How do you get a water-soluble helix to settle on a patch of valines, leucines and alanines with acidic side chains at its edges? That was the problem posed by this site on a condensation domain-containing protein from Streptomyces bicolor.

Here is the target: MRALGEHAATGEFAQWAVVAAPPGLELEVLATGLGAVLDTHAVLRARVGQEATLVVGESGPAAGTLVTRVDAAGGDLDEAAGRAARAAVRRLDPSAGVMVRAVWVDAGPDRVGRLVLVAHHLVVDGVSWRILLP

And here is the starting minibinder, 73 residues in three helices: SRSERERMAKIIVELAMIKIAAFDILKDEEDRREIRDLVNEVLERAADMTVEELEEILEEFEEKFEEFIRRNR

In silico complex, binder last:
Amino acid sequence: MRALGEHAATGEFAQWAVVAAPPGLELEVLATGLGAVLDTHAVLRARVGQEATLVVGESGPAAGTLVTRVDAAGGDLDEAAGRAARAAVRRLDPSAGVMVRAVWVDAGPDRVGRLVLVAHHLVVDGVSWRILLP
Amino acid sequence: SRSERERMAKIIVELAMIKIAAFDILKDEEDRREIRDLVNEVLERAADMTVEELEEILEEFEEKFEEFIRRNR
């Protein structure tokens, strides 16, 4: 199965990816990076309003509330990432504007870890790829 | 520095989002796989890169990615 589909959650219409993350990423650094992405792509801060419409406000949830660290030093990183993806999908909340979450799977200071990024399907279609690539 | 790490984190999140969205934006399965493999390869090596090196790679990736998007319209 494609990386997105292998860990599909029961939370409707969410997609995710698992990628390598540098050691010692730090949660606050990840939050700042995610926040910068949300600032660039306002649709990622959308919420589902009345009649299932997307509403993009001037602000959204603080990026620090959208990131989590999982201590996976000494463990199976792929298994930890899979659990993290499923948990993060369950914590999406489209009506509150929680459309994206990130999990740092921390493998310790000397090992490459994982980043799990989950996104509600509604906002994935709205990302402008020309803005992503400066 | 912390500023450099924050720039790196932004890029990592952007590349992860590209990996998520390739399935919905690109319809050719070979193009989808090529984008996913490129993102995976770059990010597997990111731990050994400076932010400047990663930014250079993204500039080359940008040209290739625009070509893929144009082909998939």
């Amino acid at each position: 199965m494609r990386a997105l589909g292998e860990h599909a959650a029961t939370g409707e219409f969410a997609q995710w990816a698992v990628v390598a993350a540098p050691p010692g990423l730090e949660l606050e650094v990840l939050a700042t990076g995610l926040g910068a992405v949300l600032d660039t792509h306002a649709v990622l801060r959308a919420r589902v309003g009345q009649e299932a419409t997307l509403v993009v406000g001037e602000s959204g949830p603080a990026a620090g509330t959208l990131v989590t660290r999982v201590d996976a030093a000494g463990g199976d990183l792929d298994e930890a990432a899979g659990r993290a993806a499923r948990a993060a999908v369950r914590r999406l909340d489209p009506s509150a504007g929680v459309m994206v979450r990130a999990v740092w799977v921390d493998a310790g200071p000397d090992r490459v870890g994982r980043l799990v990024l989950v996104a509600h399907h509604l906002v994935v279609d709205g990302v402008s790829w020309r803005i992503l690539l400066p | 520095s912390r500023s450099e790490r924050e720039r790196m984190a932004k890029i990592i999140v952007e590349l992860a989002m590209i990996k998520i969205a390739a399935f919905d934006i690109l319809k050719d399965e070979e193009d989808r796989r090529e984008i996913r493999d490129l993102v995976n390869e770059v990010l597997e090596r990111a731990a050994d890169m400076t932010v400047e090196e990663l930014e250079e790679i993204l500039e080359e990736f940008e040209e290739k990615f625009e070509e893929f998007i144009r082909r998939n319209r």

Every structure and binding outcome here was predicted by computer, and none was measured.

The binder's first helix made most of the contacts. Its Val13, Ala16, Met17 and Ile20 gathered around Leu117 on a target strand, while its Arg2 formed a salt bridge with target Glu28. Each candidate was compared with the best design so far, which I'll call the baseline.

The first candidate carried Arg36Glu and Ile69Tyr, and the bottom line was essentially unaffected predicted binding. Binder position 36, in the second helix, had no lasting target contact with either charge. In the third helix, position 69 traded target Trp129 for Arg130. Neither change was kept.

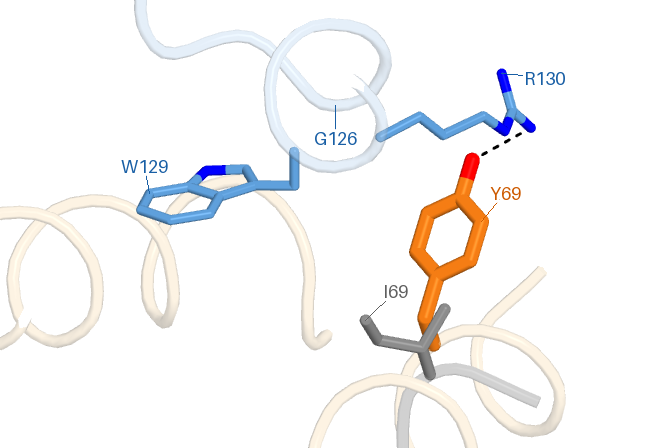
Ile69Tyr beside target Trp129 and Arg130, with the old side chain gray, the new one orange and target residues blue. The close-ups each come from a single predicted structure, whose polar contacts are dashed; a bond that most other predictions lack is treated as absent in the text.

Carrying Lys10Tyr and Met17Val, the binder was expected to attach less firmly. The tyrosine shifted along a target helix, from Gly33 and Ala36 to Ala36 and Val37. The valine still met target Leu44 and Leu117 but no longer reached Val100 or Ala119. A short, beta-branched residue may suit this helical position poorly, though the tyrosine could share the blame.

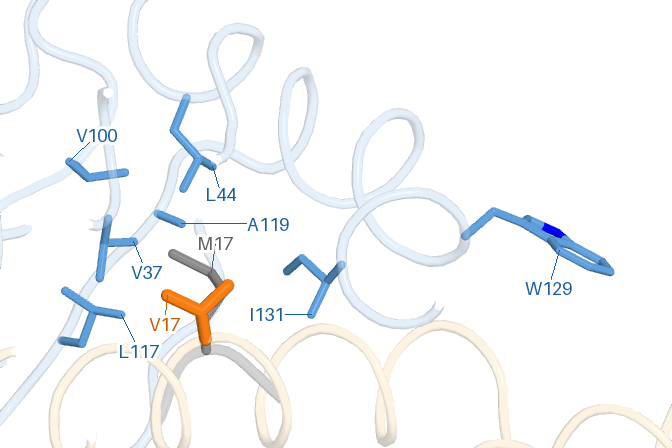
Met17Val among target Leu44, Val100, Leu117 and Ala119.

Lys10Arg with Asp24Ser seemed, in the prediction, to help binding. The arginine lay against target Gly33 and Ala36, as the lysine had. Binder Asp24 had rested on target Val124, close to the like charge of Asp125, whereas serine only grazed them. Binder Glu14 also gained a hydrogen bond to target His41. Removing an uncompensated repulsion is a plausible explanation, but neither change was tried alone. This became the baseline.

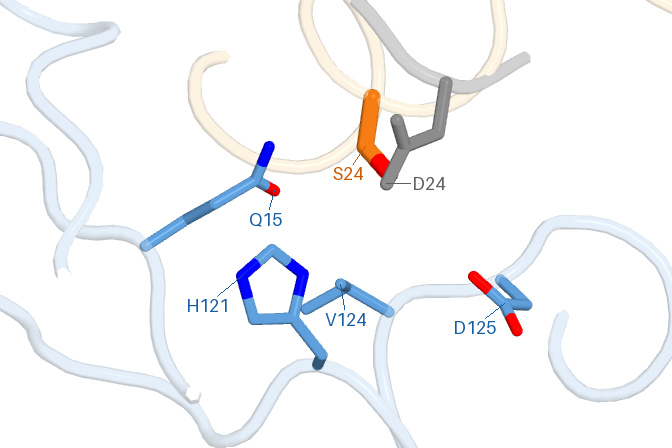
Asp24Ser near target Gln15, Val124 and Asp125.

For Ala9Ile with Arg73Ala, the model returned severely impaired binding. Binder Ala9 had touched only target Val29; isoleucine also pressed on Pro22, Leu25 and Leu30, and binder Ile12 lost its hold on target Pro22. The binder's terminal residue brushed target Arg130 either way. So I suspect crowding at position 9: more contact need not mean a better fit.

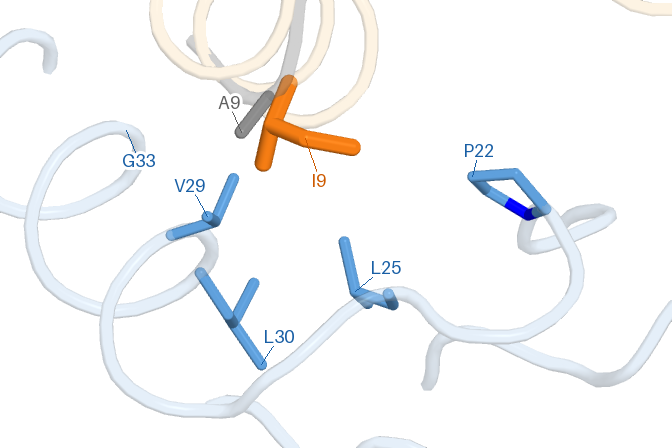
Ala9Ile among target Pro22, Leu25, Val29 and Leu30.

When Ser24Glu and Arg36Ile were examined, computed binding was about level with the baseline. Glutamate brought negative charge back near target Asp125, but it also lay on Val124 and hydrogen-bonded to Gln15 and His121, perhaps offsetting the repulsion. Binder position 36 lost a contact with target His7. The baseline stood.

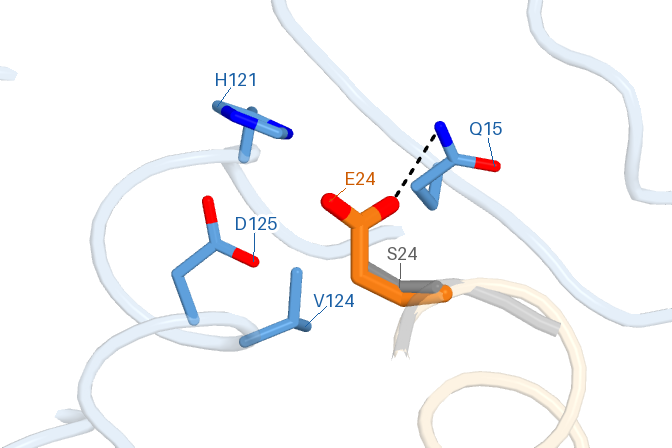
Ser24Glu with target Gln15, His121, Val124 and Asp125.

The bottom line on Ala16Leu with Leu43Tyr was far poorer predicted binding. Binder Ala16 had sat against target Val19 and Leu117, and Leu43, from the second helix, against that same valine. The candidate could not be placed reliably, so its contacts were unknown. Possibly there was no room for larger side chains over those strands.

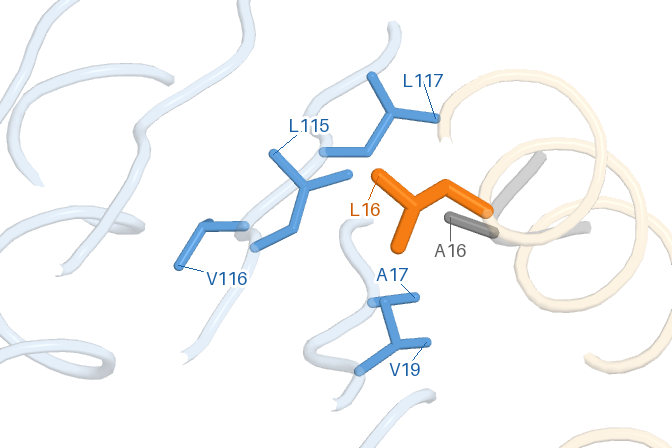
Ala16Leu laid onto the earlier design's pose, near target Val19, Leu115 and Leu117.

With Arg10Met and Ile20Ala, the binder was predicted to hold much less firmly. Methionine kept the contacts with target Gly33 and Ala36. Binder Ile20, however, had spanned target Gln15, Trp16, Ala17, Leu117 and Val124, a surface alanine scarcely reached, and binder Val13 also came away from target Leu117. Lost hydrophobic burial seems the likelier cause, though losing the arginine's charge may have contributed.

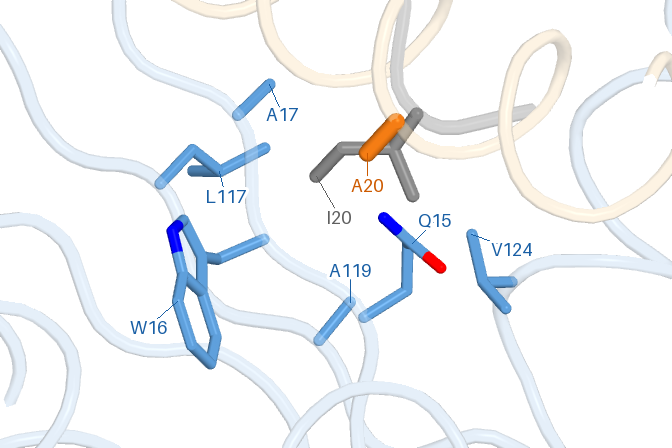
Ile20Ala facing target Gln15, Trp16, Ala17, Leu117 and Val124.

Arg5Lys with Leu43Val appeared to hurt modelled binding. The lysine stayed on target Val29 and added a salt bridge to Glu26; the valine stayed on target Val19 and added Ala20. Elsewhere, binder Met17 lost target Ala119, and binder Ile25 lost target Gly126. These contacts don't readily explain the decline.

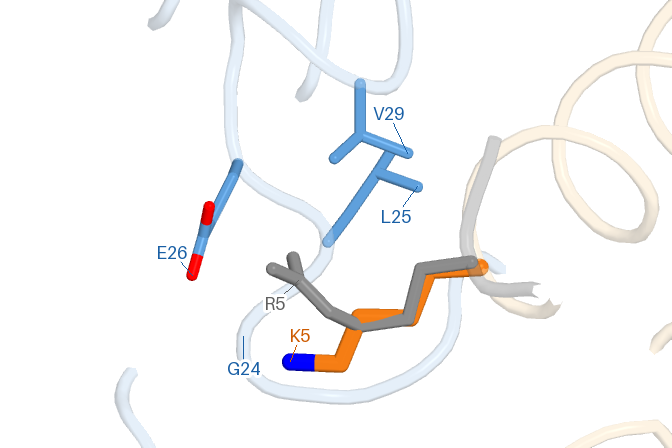
Arg5Lys beside target Glu26 and Val29.

The model's answer for Ala9Arg with Glu14Arg was greatly impaired binding. The binder adopted a different pose. Its position 9 left target Val29 for Gln15, His121, Val124 and a salt bridge with Asp125, while position 14 gave up its hydrogen bond to target His41 and lay on Ala17. Arginine, like isoleucine, may have been too big for the alanine's place.

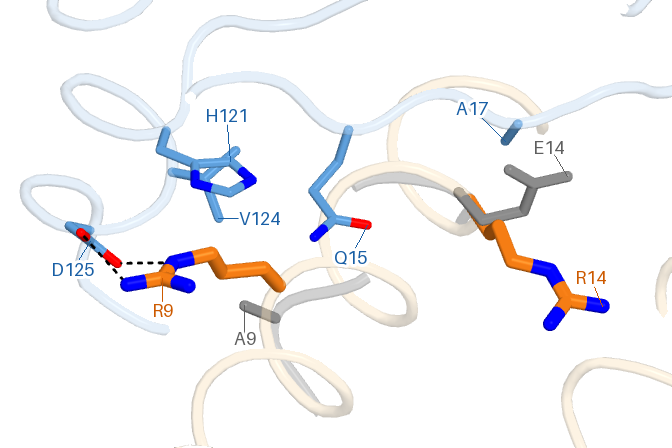
Ala9Arg and Glu14Arg, with the old binder laid onto the new pose, near target Gln15, Ala17, His121, Val124 and Asp125.

Examining Ala21Arg with Leu43Arg gave a large predicted loss against the baseline. Binder position 21 remained on target Trp129, position 43 slipped from target Val19 to Ala20, and binder Met17 lost target Val100 and Ala119. Both changes put charge against nonpolar surface, where shedding water was probably costly.

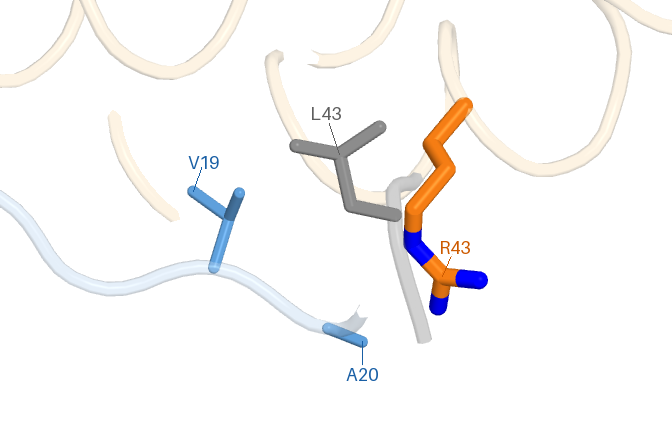
Leu43Arg beside target Val19 and Ala20.

For Lys19Ser with Phe23Ala, the upshot was poorer predicted binding. Binder Lys19 had lain along target His7 and Ala17 and hydrogen-bonded to the backbone of Val18; serine merely brushed Ala17. A helical turn further on, trimming the phenylalanine all but removed its contact with target Ala8. Either loss of reach could have mattered.

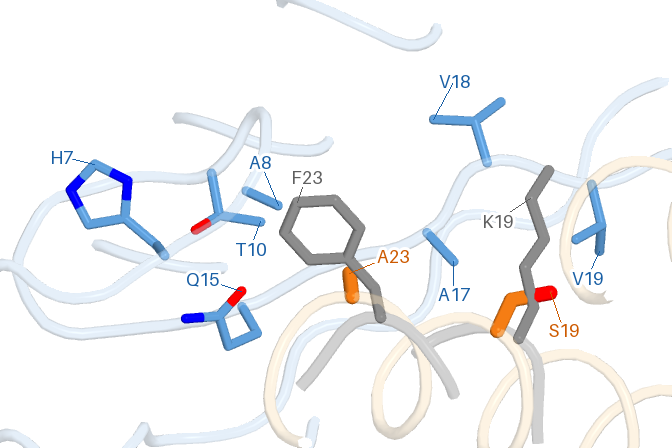
Lys19Ser and Phe23Ala opposite target His7, Ala8, Ala17 and Val18.

Bearing Glu6Lys and Lys19Ala, the binder was expected to attach far less firmly. Its position 6 kept target Thr32 but lost Val29, and position 19 again forfeited the bond to target Val18. New contacts from the second helix to target Val19 and Ala20 did not compensate. That made me suspect the backbone bond mattered, although Lys19 was never changed alone.

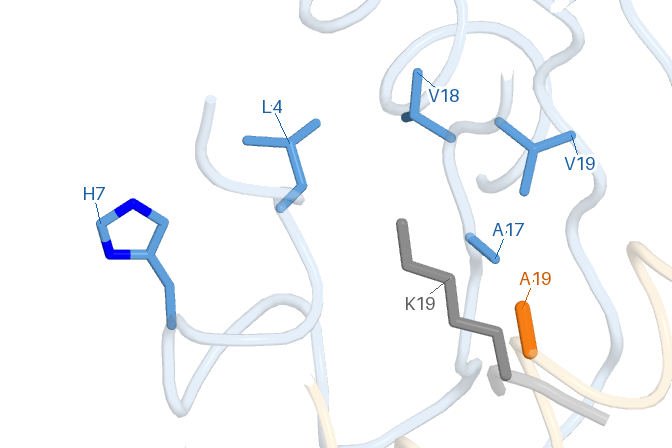
Lys19Ala near target His7, Ala17 and Val18.

Asn40Asp with Glu66Leu seemed to help computed binding. Binder position 40, in the second helix, skimmed target Val18 and Val19 before and after. Position 66, in the third, went from a faint touch on target Arg130 to no lasting contact. Binder Ser24 gained a hydrogen bond to target Asp125, while binder Met17 and Ile25 lost some packing, so the contacts offered no clear explanation. Both changes joined the baseline.

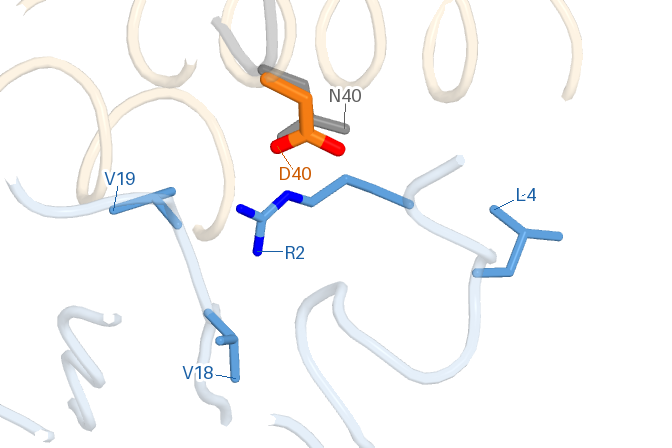
Asn40Asp near target Arg2, Leu4, Val18 and Val19.

For Arg5Ala with Met17Leu, the model gave roughly unaltered binding. Alanine still touched target Val29. Leucine kept target Leu117 and exchanged Leu44 for His41 and Trp129, plausibly one hydrophobic fit replacing another. Binder Ser24 lost its bond to target Asp125. The baseline stayed.

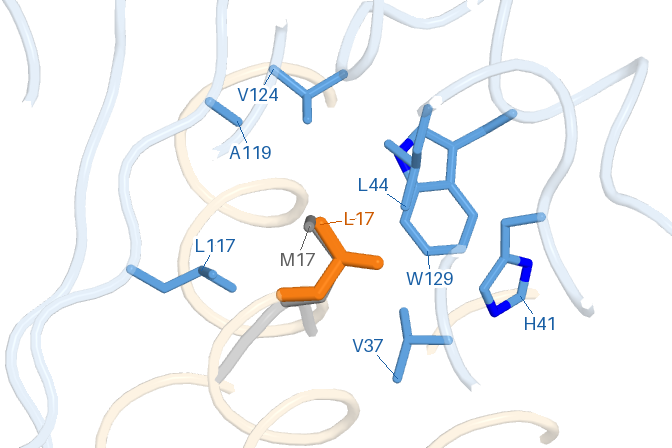
Met17Leu among target His41, Leu44, Leu117 and Trp129.

Met17Leu was also examined with Leu58Tyr, and predicted binding was near parity with the baseline. This time binder Leu17 met target Leu117, Val127 and Trp129, while position 58, in the third helix, made no steady contact as either residue. Leucine again looked an acceptable substitute, but neither change was retained.

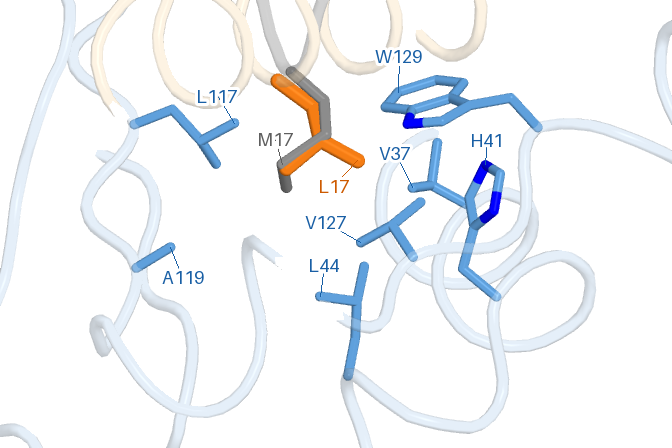
Met17Leu among target Leu117, Val127 and Trp129.

The bottom line on Arg36Val with Glu44Arg was little difference in predicted binding. Binder position 36 had no steady partner either way, and position 44 loosened its contact with target Ala20. Binder Met17 picked up target Val100 and Trp129, and binder Leu66 reached target Leu133, perhaps balancing that loss. The baseline was unchanged.

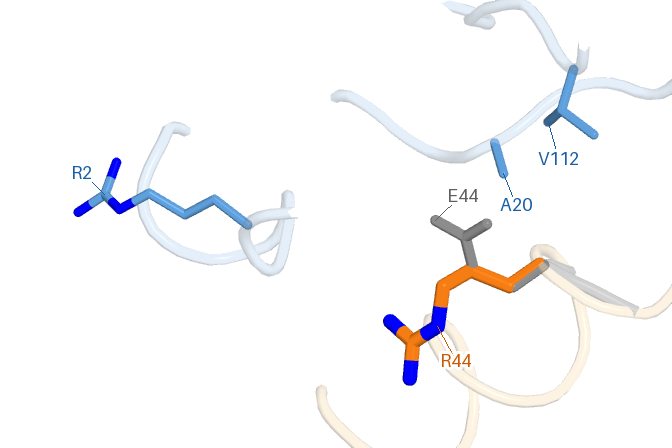
Glu44Arg near target Arg2, Ala20 and Val112.

The best design therefore carried Lys10Arg, Asp24Ser, Asn40Asp and Glu66Leu. It was predicted to bind better than the start, through a confidently modelled interface.

Here is its sequence: SRSERERMARIIVELAMIKIAAFSILKDEEDRREIRDLVDEVLERAADMTVEELEEILEEFEEKFLEFIRRNR

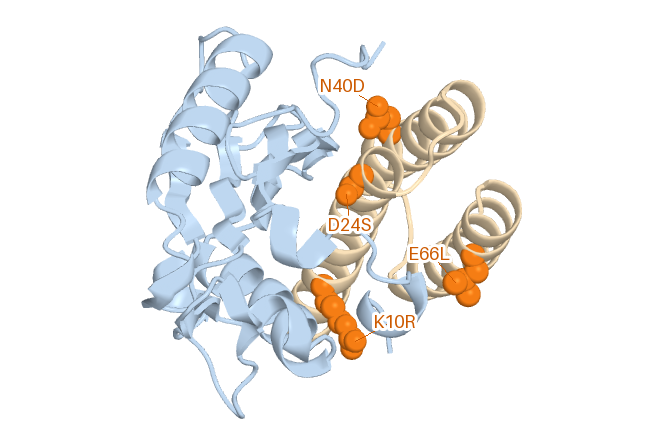
The whole final complex, with the target pale blue, the binder pale orange and side chains that differ from the start as orange spheres.

So what did this target want? The predictions favored a first helix with a hydrophobic face over target Leu117: valine at binder position 13, methionine or leucine at 17, and isoleucine at 20, supported by binder Leu43 on target Val19. They favored small alanines at binder positions 9 and 16, and a lysine at 19 reaching the target's backbone.

At the edge, they favored serine at binder position 24, facing target Asp125, and tolerated a glutamate that found hydrogen bonds. Binder Arg10, Asp40 and Leu66 belonged to the favored combination too, though paired changes left individual credit uncertain. What they argued against was bulk at binder positions 9 and 16, short side chains at 17, 19 and 20, and arginines against the nonpolar surfaces facing 21 and 43.